# A nanobody against a Terriglobus albidus ester cyclase

The target was an ester cyclase from the bacterium Terriglobus albidus, possibly one domain of the full protein. The site studied spanned helices and β-strands and was largely hydrophobic, with a few acidic side chains.

Target sequence: MSILPELVSPGVINHFNDKDEIGIEAFTRAVQRITGIFPDGRFVIEDIVASGNNVAAHWSMTAINSAPIAGNPATGRTVTERAVVFYRFEGEKIAEVWLQVDQIGLFRQLGIKELAIDGQISAQTPH

Starting nanobody: QVKLQQSGGGLVQPGGSLRLSCAASESISGSYLMGWYRQAPGNQRELVATITNGGRINYADSVKGRFTISRDNAKNTVYLQMNNLEPGDTAVYYCNLLKFLGPLLLRNYWGQGTQVTVSS

In silico complex, binder last:
């Protein structure tokens, strides 16, 4: 990931679903999780808007489920993951990012029928 | 790394037409978003039009019906056809390429700018 310091502020503020983390290391881990789970993922930008230093993108990624997800074995199925990302840039670098992923849509495609929500967590590690 | 070379532009009377071109220094097959922005003196740079790799097009309301964005991947070029130009279209027009380098990763590339002046 040698290109990340060119694209991402060292102090980037990361809002990944319900978790907030500061720093390029957290950003890097998120990228690495996605590439580890979906090494052959193919992205399509469904829509994108920009205003000032802000960019918002609606994108989808199609991939083969070749790795375990949320404690469930790989299924070999082709899945589509949908996400919305909002970026704030400072200069040419990402300074703040909001990622929201349709985790329920992904889990339905994988045949995952139940989640433990009431304080006993089946660890859901979407990315 | 990607260089965007713009051409076209100039002085035109109201109601006239211009075609802007933006040639990329590498293949834009697989690039996900190309666009045109403009900046008039005293204003912030504003979006004019975008086109995604899948062909989805968006226009600013102020140019809908008058401007057409298109791309020719074989020539690595994006175009902006501007018809029925108005004095309010006077600005420096910038080509933009937003390249996805992986999940969450975006890199902006900008052209050098092309002046469009609409004046009688």
């Amino acid at each position: 990931m040698s290109i990340l310091p060119e694209l991402v502020s060292p102090g980037v503020i990361n809002h990944f679903n319900d978790k907030d983390e500061i720093g390029i290391e957290a950003f890097t881990r998120a990228v690495q999780r996605i590439t580890g789970i979906f090494p052959d993922g193919r992205f399509v930008i469904e829509d994108i808007v920009a205003s000032g230093n802000n960019v918002a993108a609606h994108w989808s990624m199609t991939a083969i489920n070749s790795a375990p997800i949320a404690g469930n074995p790989a299924t070999g199925r082709t899945v589509t993951e949908r996400a919305v990302v909002f970026y704030r840039f400072e200069g040419e670098k990402i300074a703040e990012v909001w990622l929201q992923v349709d985790q329920i849509g992904l889990f339905r495609q994988l045949g995952i029928k139940e989640l433990a929500i009431d304080g006993q967590i089946s660890a859901q590690t979407p990315h | 790394q990607v260089k965007l070379q713009q051409s076209g532009g100039g002085l035109v009377q109201p109601g006239g037409s211009l075609r802007l071109s933006c040639a990329a220094s590498e293949s834009i097959s697989g690039s996900y978003l190309m666009g045109w922005y403009r900046q008039a003196p005293g204003n912030q740079r504003e979006l004019v039009a975008t086109i995604t790799n899948g062909g989805r097009i968006n226009y600013a309301d102020s140019v809908k019906g008058r401007f057409t964005i298109s791309r020719d991947n074989a020539k690595n070029t994006v175009y902006l056809q501007m018809n029925n130009l108005e004095p309010g279209d006077t600005a420096v027009y910038y080509c933009n390429l937003l390249k996805f380098l992986g999940p969450l990763l975006l890199r902006n590339y900008w052209g050098q700018g092309t002046q469009v002046t609409v004046s009688s």

All structures, and all judgments of whether binding rose, fell or held steady, came from computation rather than measurement. Both chains are numbered sequentially, without antibody numbering conventions. Each variant was built on the working design, the best so far, and compared with it.

## CDR3 and the target's helices

L105I changed a CDR3 leucine that rested against target Leu4, Phe27 and Val31. The substitution was predicted to benefit binding and entered the working design. Isoleucine kept the Leu4 and Val31 contacts but lost Phe27, so added packing did not explain the gain.

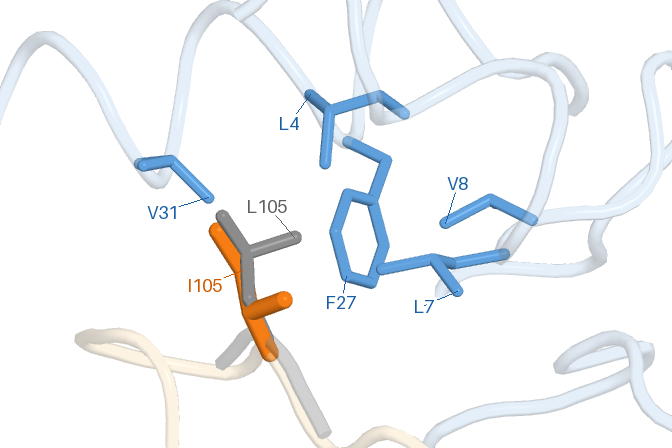
L105I near target Leu4, Phe27 and Val31, with the old side chain gray, the new one orange and target residues blue. These views use one predicted model apiece and draw its polar contacts as dashes; the text goes by what most predictions agree on, which may be fewer bonds.

P103L replaced a proline lying against target Ile34, Thr35 and Phe43. This variant was probably a far weaker binder than the working design. No reliable bound arrangement emerged, but proline's compact, backbone-restraining ring may have helped shape the loop.

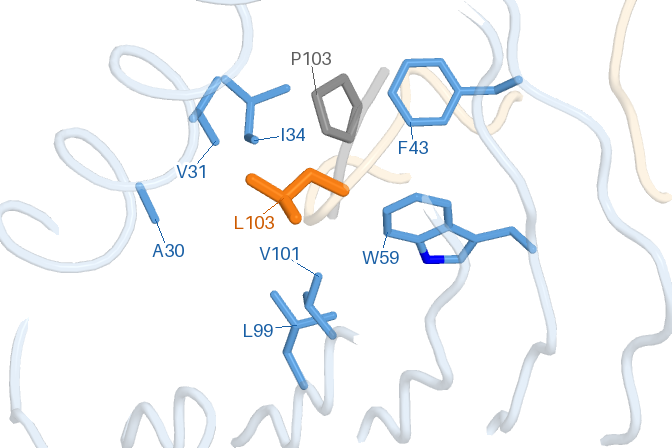
P103L among target Val31, Ile34, Phe43 and Trp59.

I105G removed the side chain touching target Leu4 and Val31. The nanobody likely bound as before, and isoleucine stayed. Glycine only grazed target Tyr87 and Ile94, but binder Phe100, Leu104 and Leu106 found new contacts that may have offset losses in the loop.

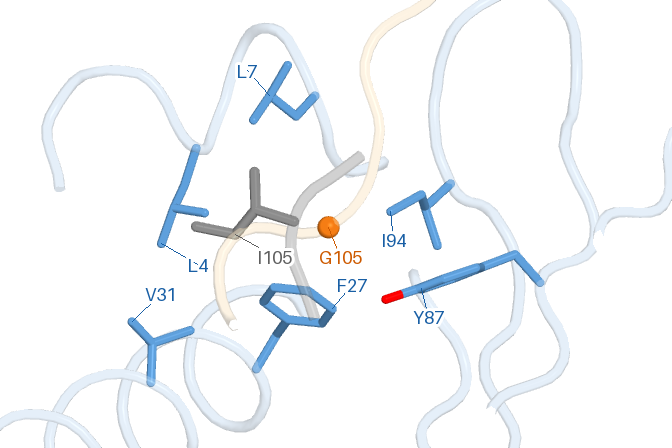
I105G near target Leu4, Val31, Tyr87 and Ile94.

## The strand around Asp47 and the aromatic pocket

T52Q lengthened a CDR2 threonine that hardly reached target Asp47 and Ile48. The target was expected to be held equally tightly, so threonine remained. Glutamine hydrogen-bonded to Asp47 and the Ile48 backbone, perhaps gaining little over the bonds these groups would make with water.

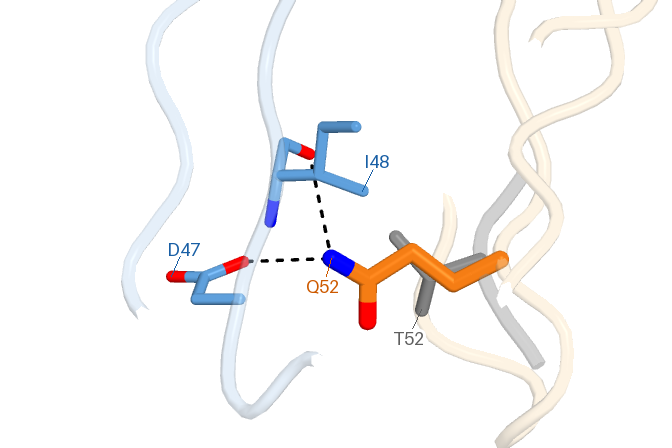
T52Q beside target Asp47 and Ile48.

L33F/L104N altered two leucines. Leu33 in CDR1 touched target Ile48 and Val49, while Leu104 filled a pocket of target Phe16, Phe27, Val31, Val85 and Leu99 and made a backbone hydrogen bond with Tyr87. The pair was predicted to harm binding and was dropped. Phenylalanine retained only Ile48, and asparagine only Phe27. A polar amide probably suited the pocket poorly, although either substitution could have contributed.

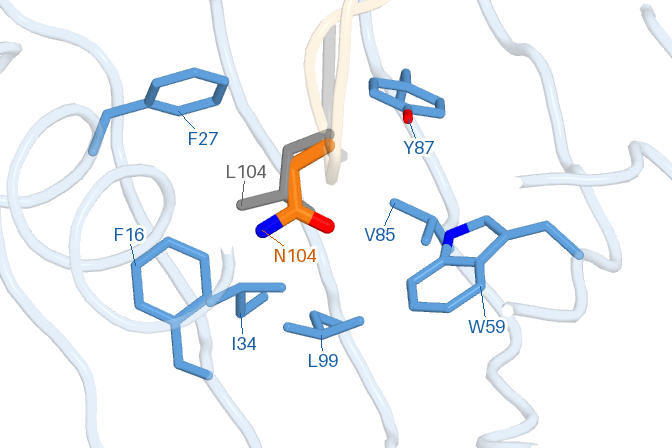
L104N in the pocket around target Phe16, Phe27, Val85 and Leu99.

L104E changed that pocket-filling leucine alone. The variant was probably the weaker binder, and leucine was retained. Glutamate kept target Phe27, Leu99 and the bond to Tyr87, but lost Phe16, Val31 and Val85. As with asparagine, a polar group seemed a poor match for these oily walls.

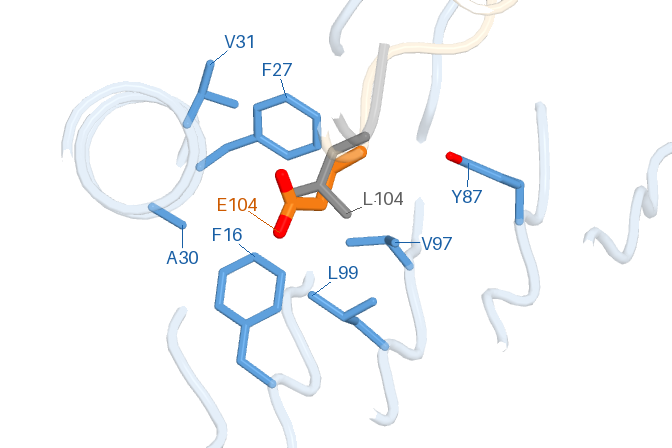
L104E among target Phe16, Phe27, Tyr87 and Leu99.

R56L removed a CDR2 arginine's salt bridge with target Asp47. Binding likely stayed as it was, and the substitution was not kept. Leucine merely brushed Asp47 and Val49, while binder Phe100 gained target Trp59. The salt bridge apparently contributed little, as is common for exposed charge pairs.

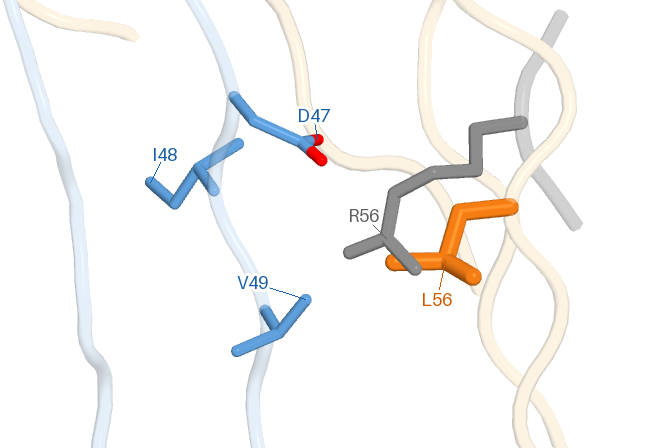
R56L next to target Asp47 and Val49.

R56N exchanged the same salt-bridging arginine for a short amide. The predicted hold on the target was again unchanged, and arginine stayed. Asparagine hydrogen-bonded to target Asp47, but since leucine did about as well, a polar partner seemed optional here.

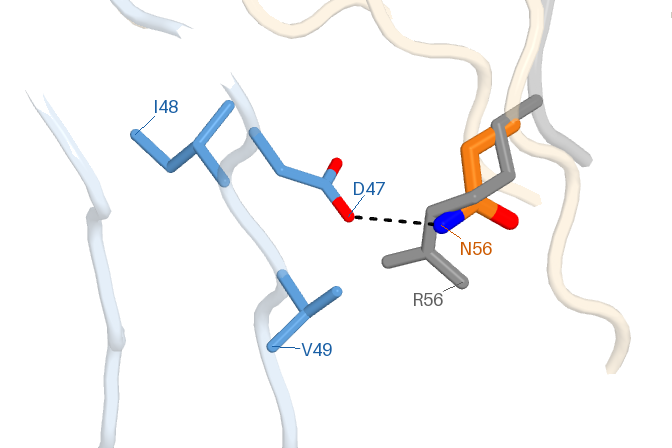
R56N next to target Asp47, Ile48 and Val49.

## Across the target's sheet

L106A shortened a CDR3 leucine that contacted target Ile48 and Tyr87. This was computed to be inconsequential for binding and was not carried forward. Alanine made only glancing contacts, but binder Phe100 picked up target Ile48, Ala57 and Tyr87, plausibly covering for the missing leucine.

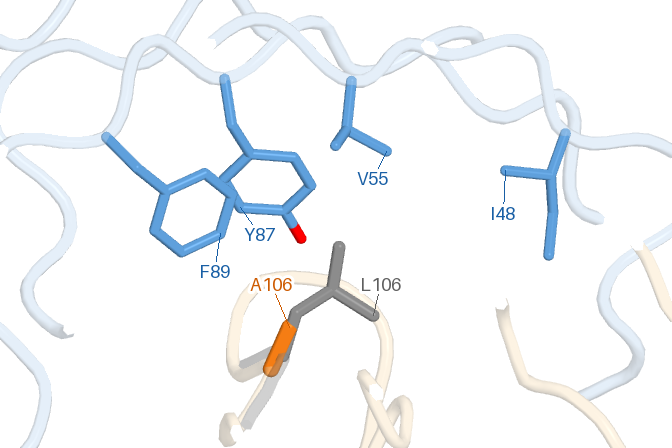
L106A near target Ile48, Val55, Tyr87 and Phe89.

T52W put a large aromatic ring where threonine had skimmed target Asp47 and Ile48. The variant was probably the stronger binder and became the working design. Tryptophan lay along target Ile45, Glu46, Asp47 and Ile48 and hydrogen-bonded to the Glu46 backbone. Binder Phe100 also gained packing, although Arg107 lost its salt bridge to target Glu6. Since glutamine's hydrogen bonds had not helped, broad coverage of the strand was the likelier advantage.

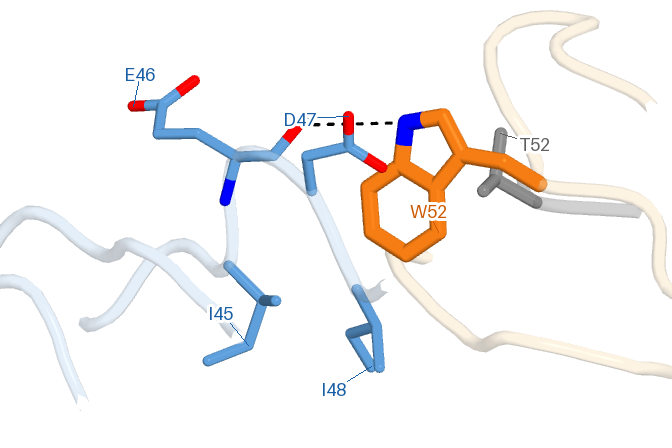
T52W along target Ile45, Glu46, Asp47 and Ile48.

N58Y changed a CDR2 asparagine that by then had no stable contact with the target. The nanobody likely bound as before, and asparagine was kept. Tyrosine found no lasting partner either, which probably explained its lack of effect.

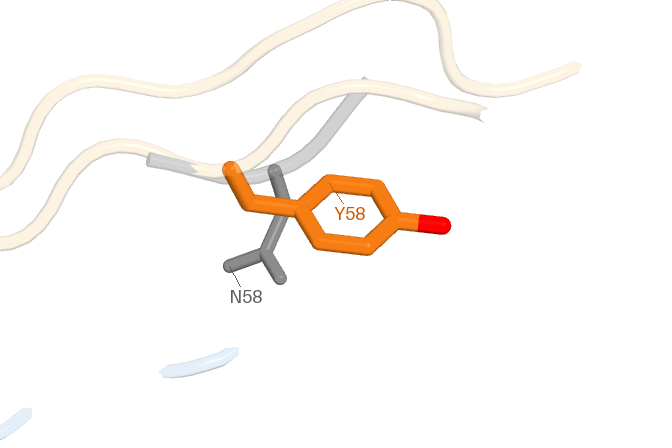
N58Y, with no target residue close enough to be drawn.

## The CDR3 loop and its surroundings

I105P placed a proline where isoleucine met target Leu4 and Val31. The target was expected to be held far more weakly, and the variant was set aside. The nanobody shifted, with proline against target Tyr87, Phe89 and Ile94, while binder Phe100 lost Phe43 and Tyr87. Because glycine had been tolerated, proline's backbone constraint was a likelier cause than lost side-chain contacts.

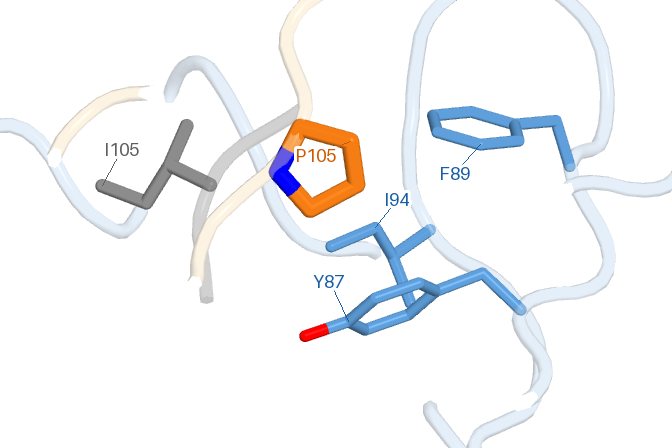
I105P near target Tyr87, Phe89 and Ile94, with the old binder laid onto the new pose.

P103S/L106K replaced the proline on target Ile34, Thr35 and Phe43, together with the leucine now on target Val55, Tyr87 and Phe89. The pair was predicted to be very harmful and was discarded. In a shifted arrangement, serine met target Phe43 and Trp59, and lysine scarcely reached Met1, Leu4 and Leu7. A loosened loop or a poorly placed charge could have been responsible.

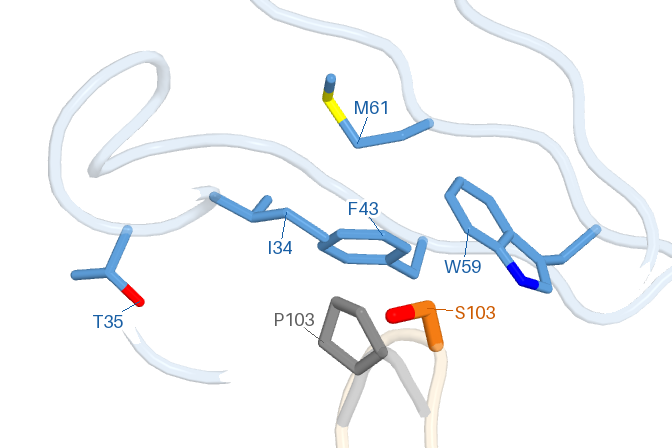
P103S near target Ile34, Thr35, Phe43 and Trp59.

L101G removed a side chain that only brushed target Ile3 and Leu7. The variant was probably an equally good binder, and the working design did not change. Glycine made no persistent contact, suggesting that leucine had offered little.

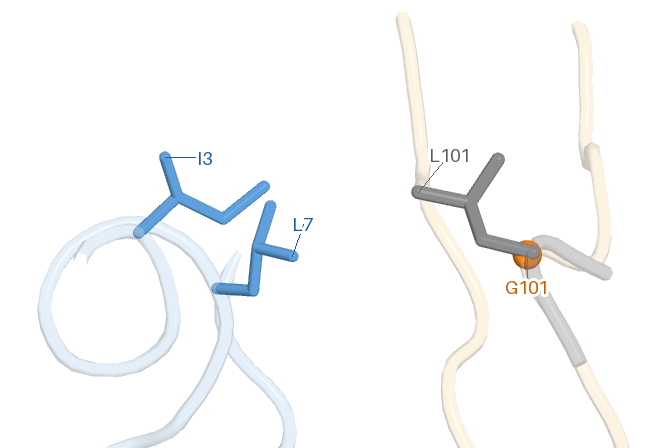
L101G near target Ile3 and Leu7.

L106K, on its own, replaced the leucine against target Val55, Tyr87 and Phe89. The nanobody likely bound much more loosely, so leucine remained. Lysine kept the two aromatic contacts but lost Val55, and new polar bonds elsewhere did not compensate. With alanine tolerated earlier, the problem seemed to be a charge on a hydrophobic surface. Lysine alone could therefore account for the P103S/L106K result, leaving serine's effect unknown.

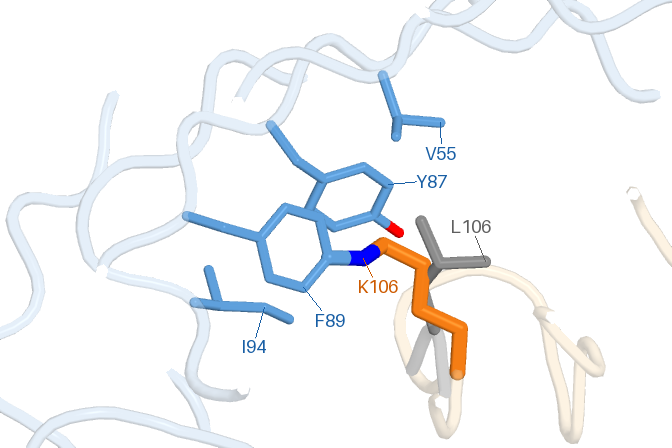
L106K against target Val55, Tyr87 and Phe89.

L33I/G102V changed the leucine on target Ile48 and Val49 and a glycine that grazed target Phe43. The predicted grip on the target was far weaker, and neither substitution was kept. Isoleucine retained only Ile48, valine lightly touched target Val31 and Thr35, and binder Phe100 lost Ile48. Valine may have hindered a turn that needed glycine, but the two effects were not separated.

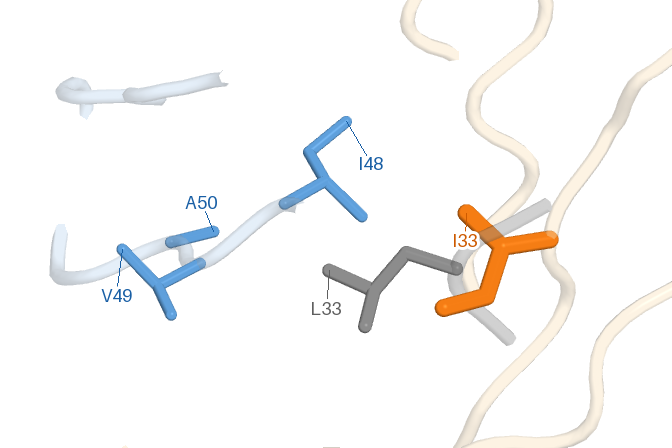
L33I beside target Ile48, Val49 and Ala50.

F100Y/L101G added a hydroxyl to the ring touching target Phe43, Ile45, Ile48, Ala57, Val85 and Tyr87, and removed the leucine near Ile3 and Leu7. The pair was predicted to benefit binding and was adopted. Tyrosine packed against target Phe43, Ile45 and Trp59, while glycine had no lasting contact. Elsewhere, binder Tyr37 hydrogen-bonded to the backbone of target Gly52, and binder Leu98 reached Ile48. L101G alone had been neutral, which pointed to tyrosine or its combination with glycine, perhaps through a resettling of the interface.

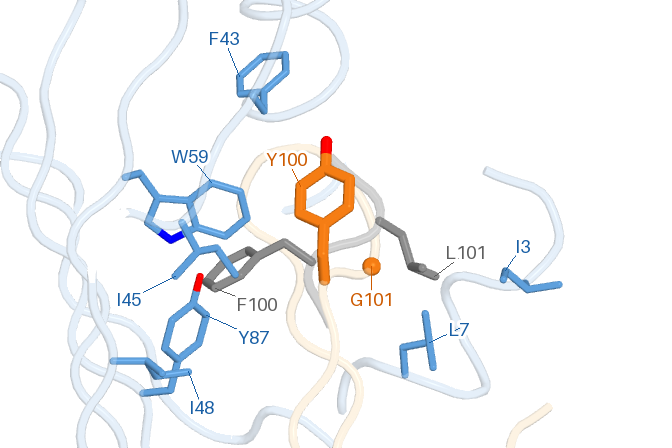
F100Y/L101G near target Ile3, Leu7, Phe43, Ile45 and Trp59.

## The whole interface

The best design carried T52W/F100Y/L101G/L105I. It was predicted to bind far better than the starting nanobody, with a confidently modelled interface.

Final nanobody: QVKLQQSGGGLVQPGGSLRLSCAASESISGSYLMGWYRQAPGNQRELVATIWNGGRINYADSVKGRFTISRDNAKNTVYLQMNNLEPGDTAVYYCNLLKYGGPLILRNYWGQGTQVTVSS

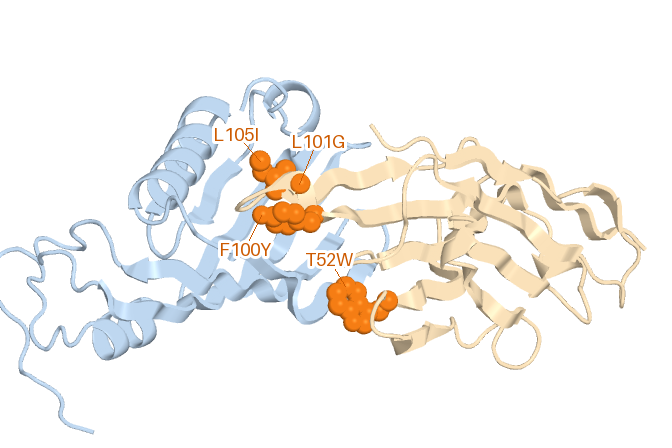
The final complex, with the target pale blue, the binder pale orange and side chains that differ from the start as orange spheres.

The predictions favored a hydrophobic CDR3 supported by an aromatic CDR2 residue. They favored leucine at binder position 104, in the pocket around target Phe16 and Phe27, and tryptophan at 52, along the strand from Ile45 to Ile48. Tyrosine at 100, paired with glycine at 101, suited target Phe43, Ile45 and Trp59. The loop fared best with proline at 103, isoleucine or glycine at 105, and a nonpolar side chain at 106. Binder positions 56 and 58 tolerated the changes tried.

The predictions argued against polar or charged groups at 104, lysine at 106, leucine at 103, proline at 105 and the L33I/G102V pair. Overall, they favored covering the target's hydrophobic surfaces and preserving the loop's shape over adding hydrogen bonds for their own sake.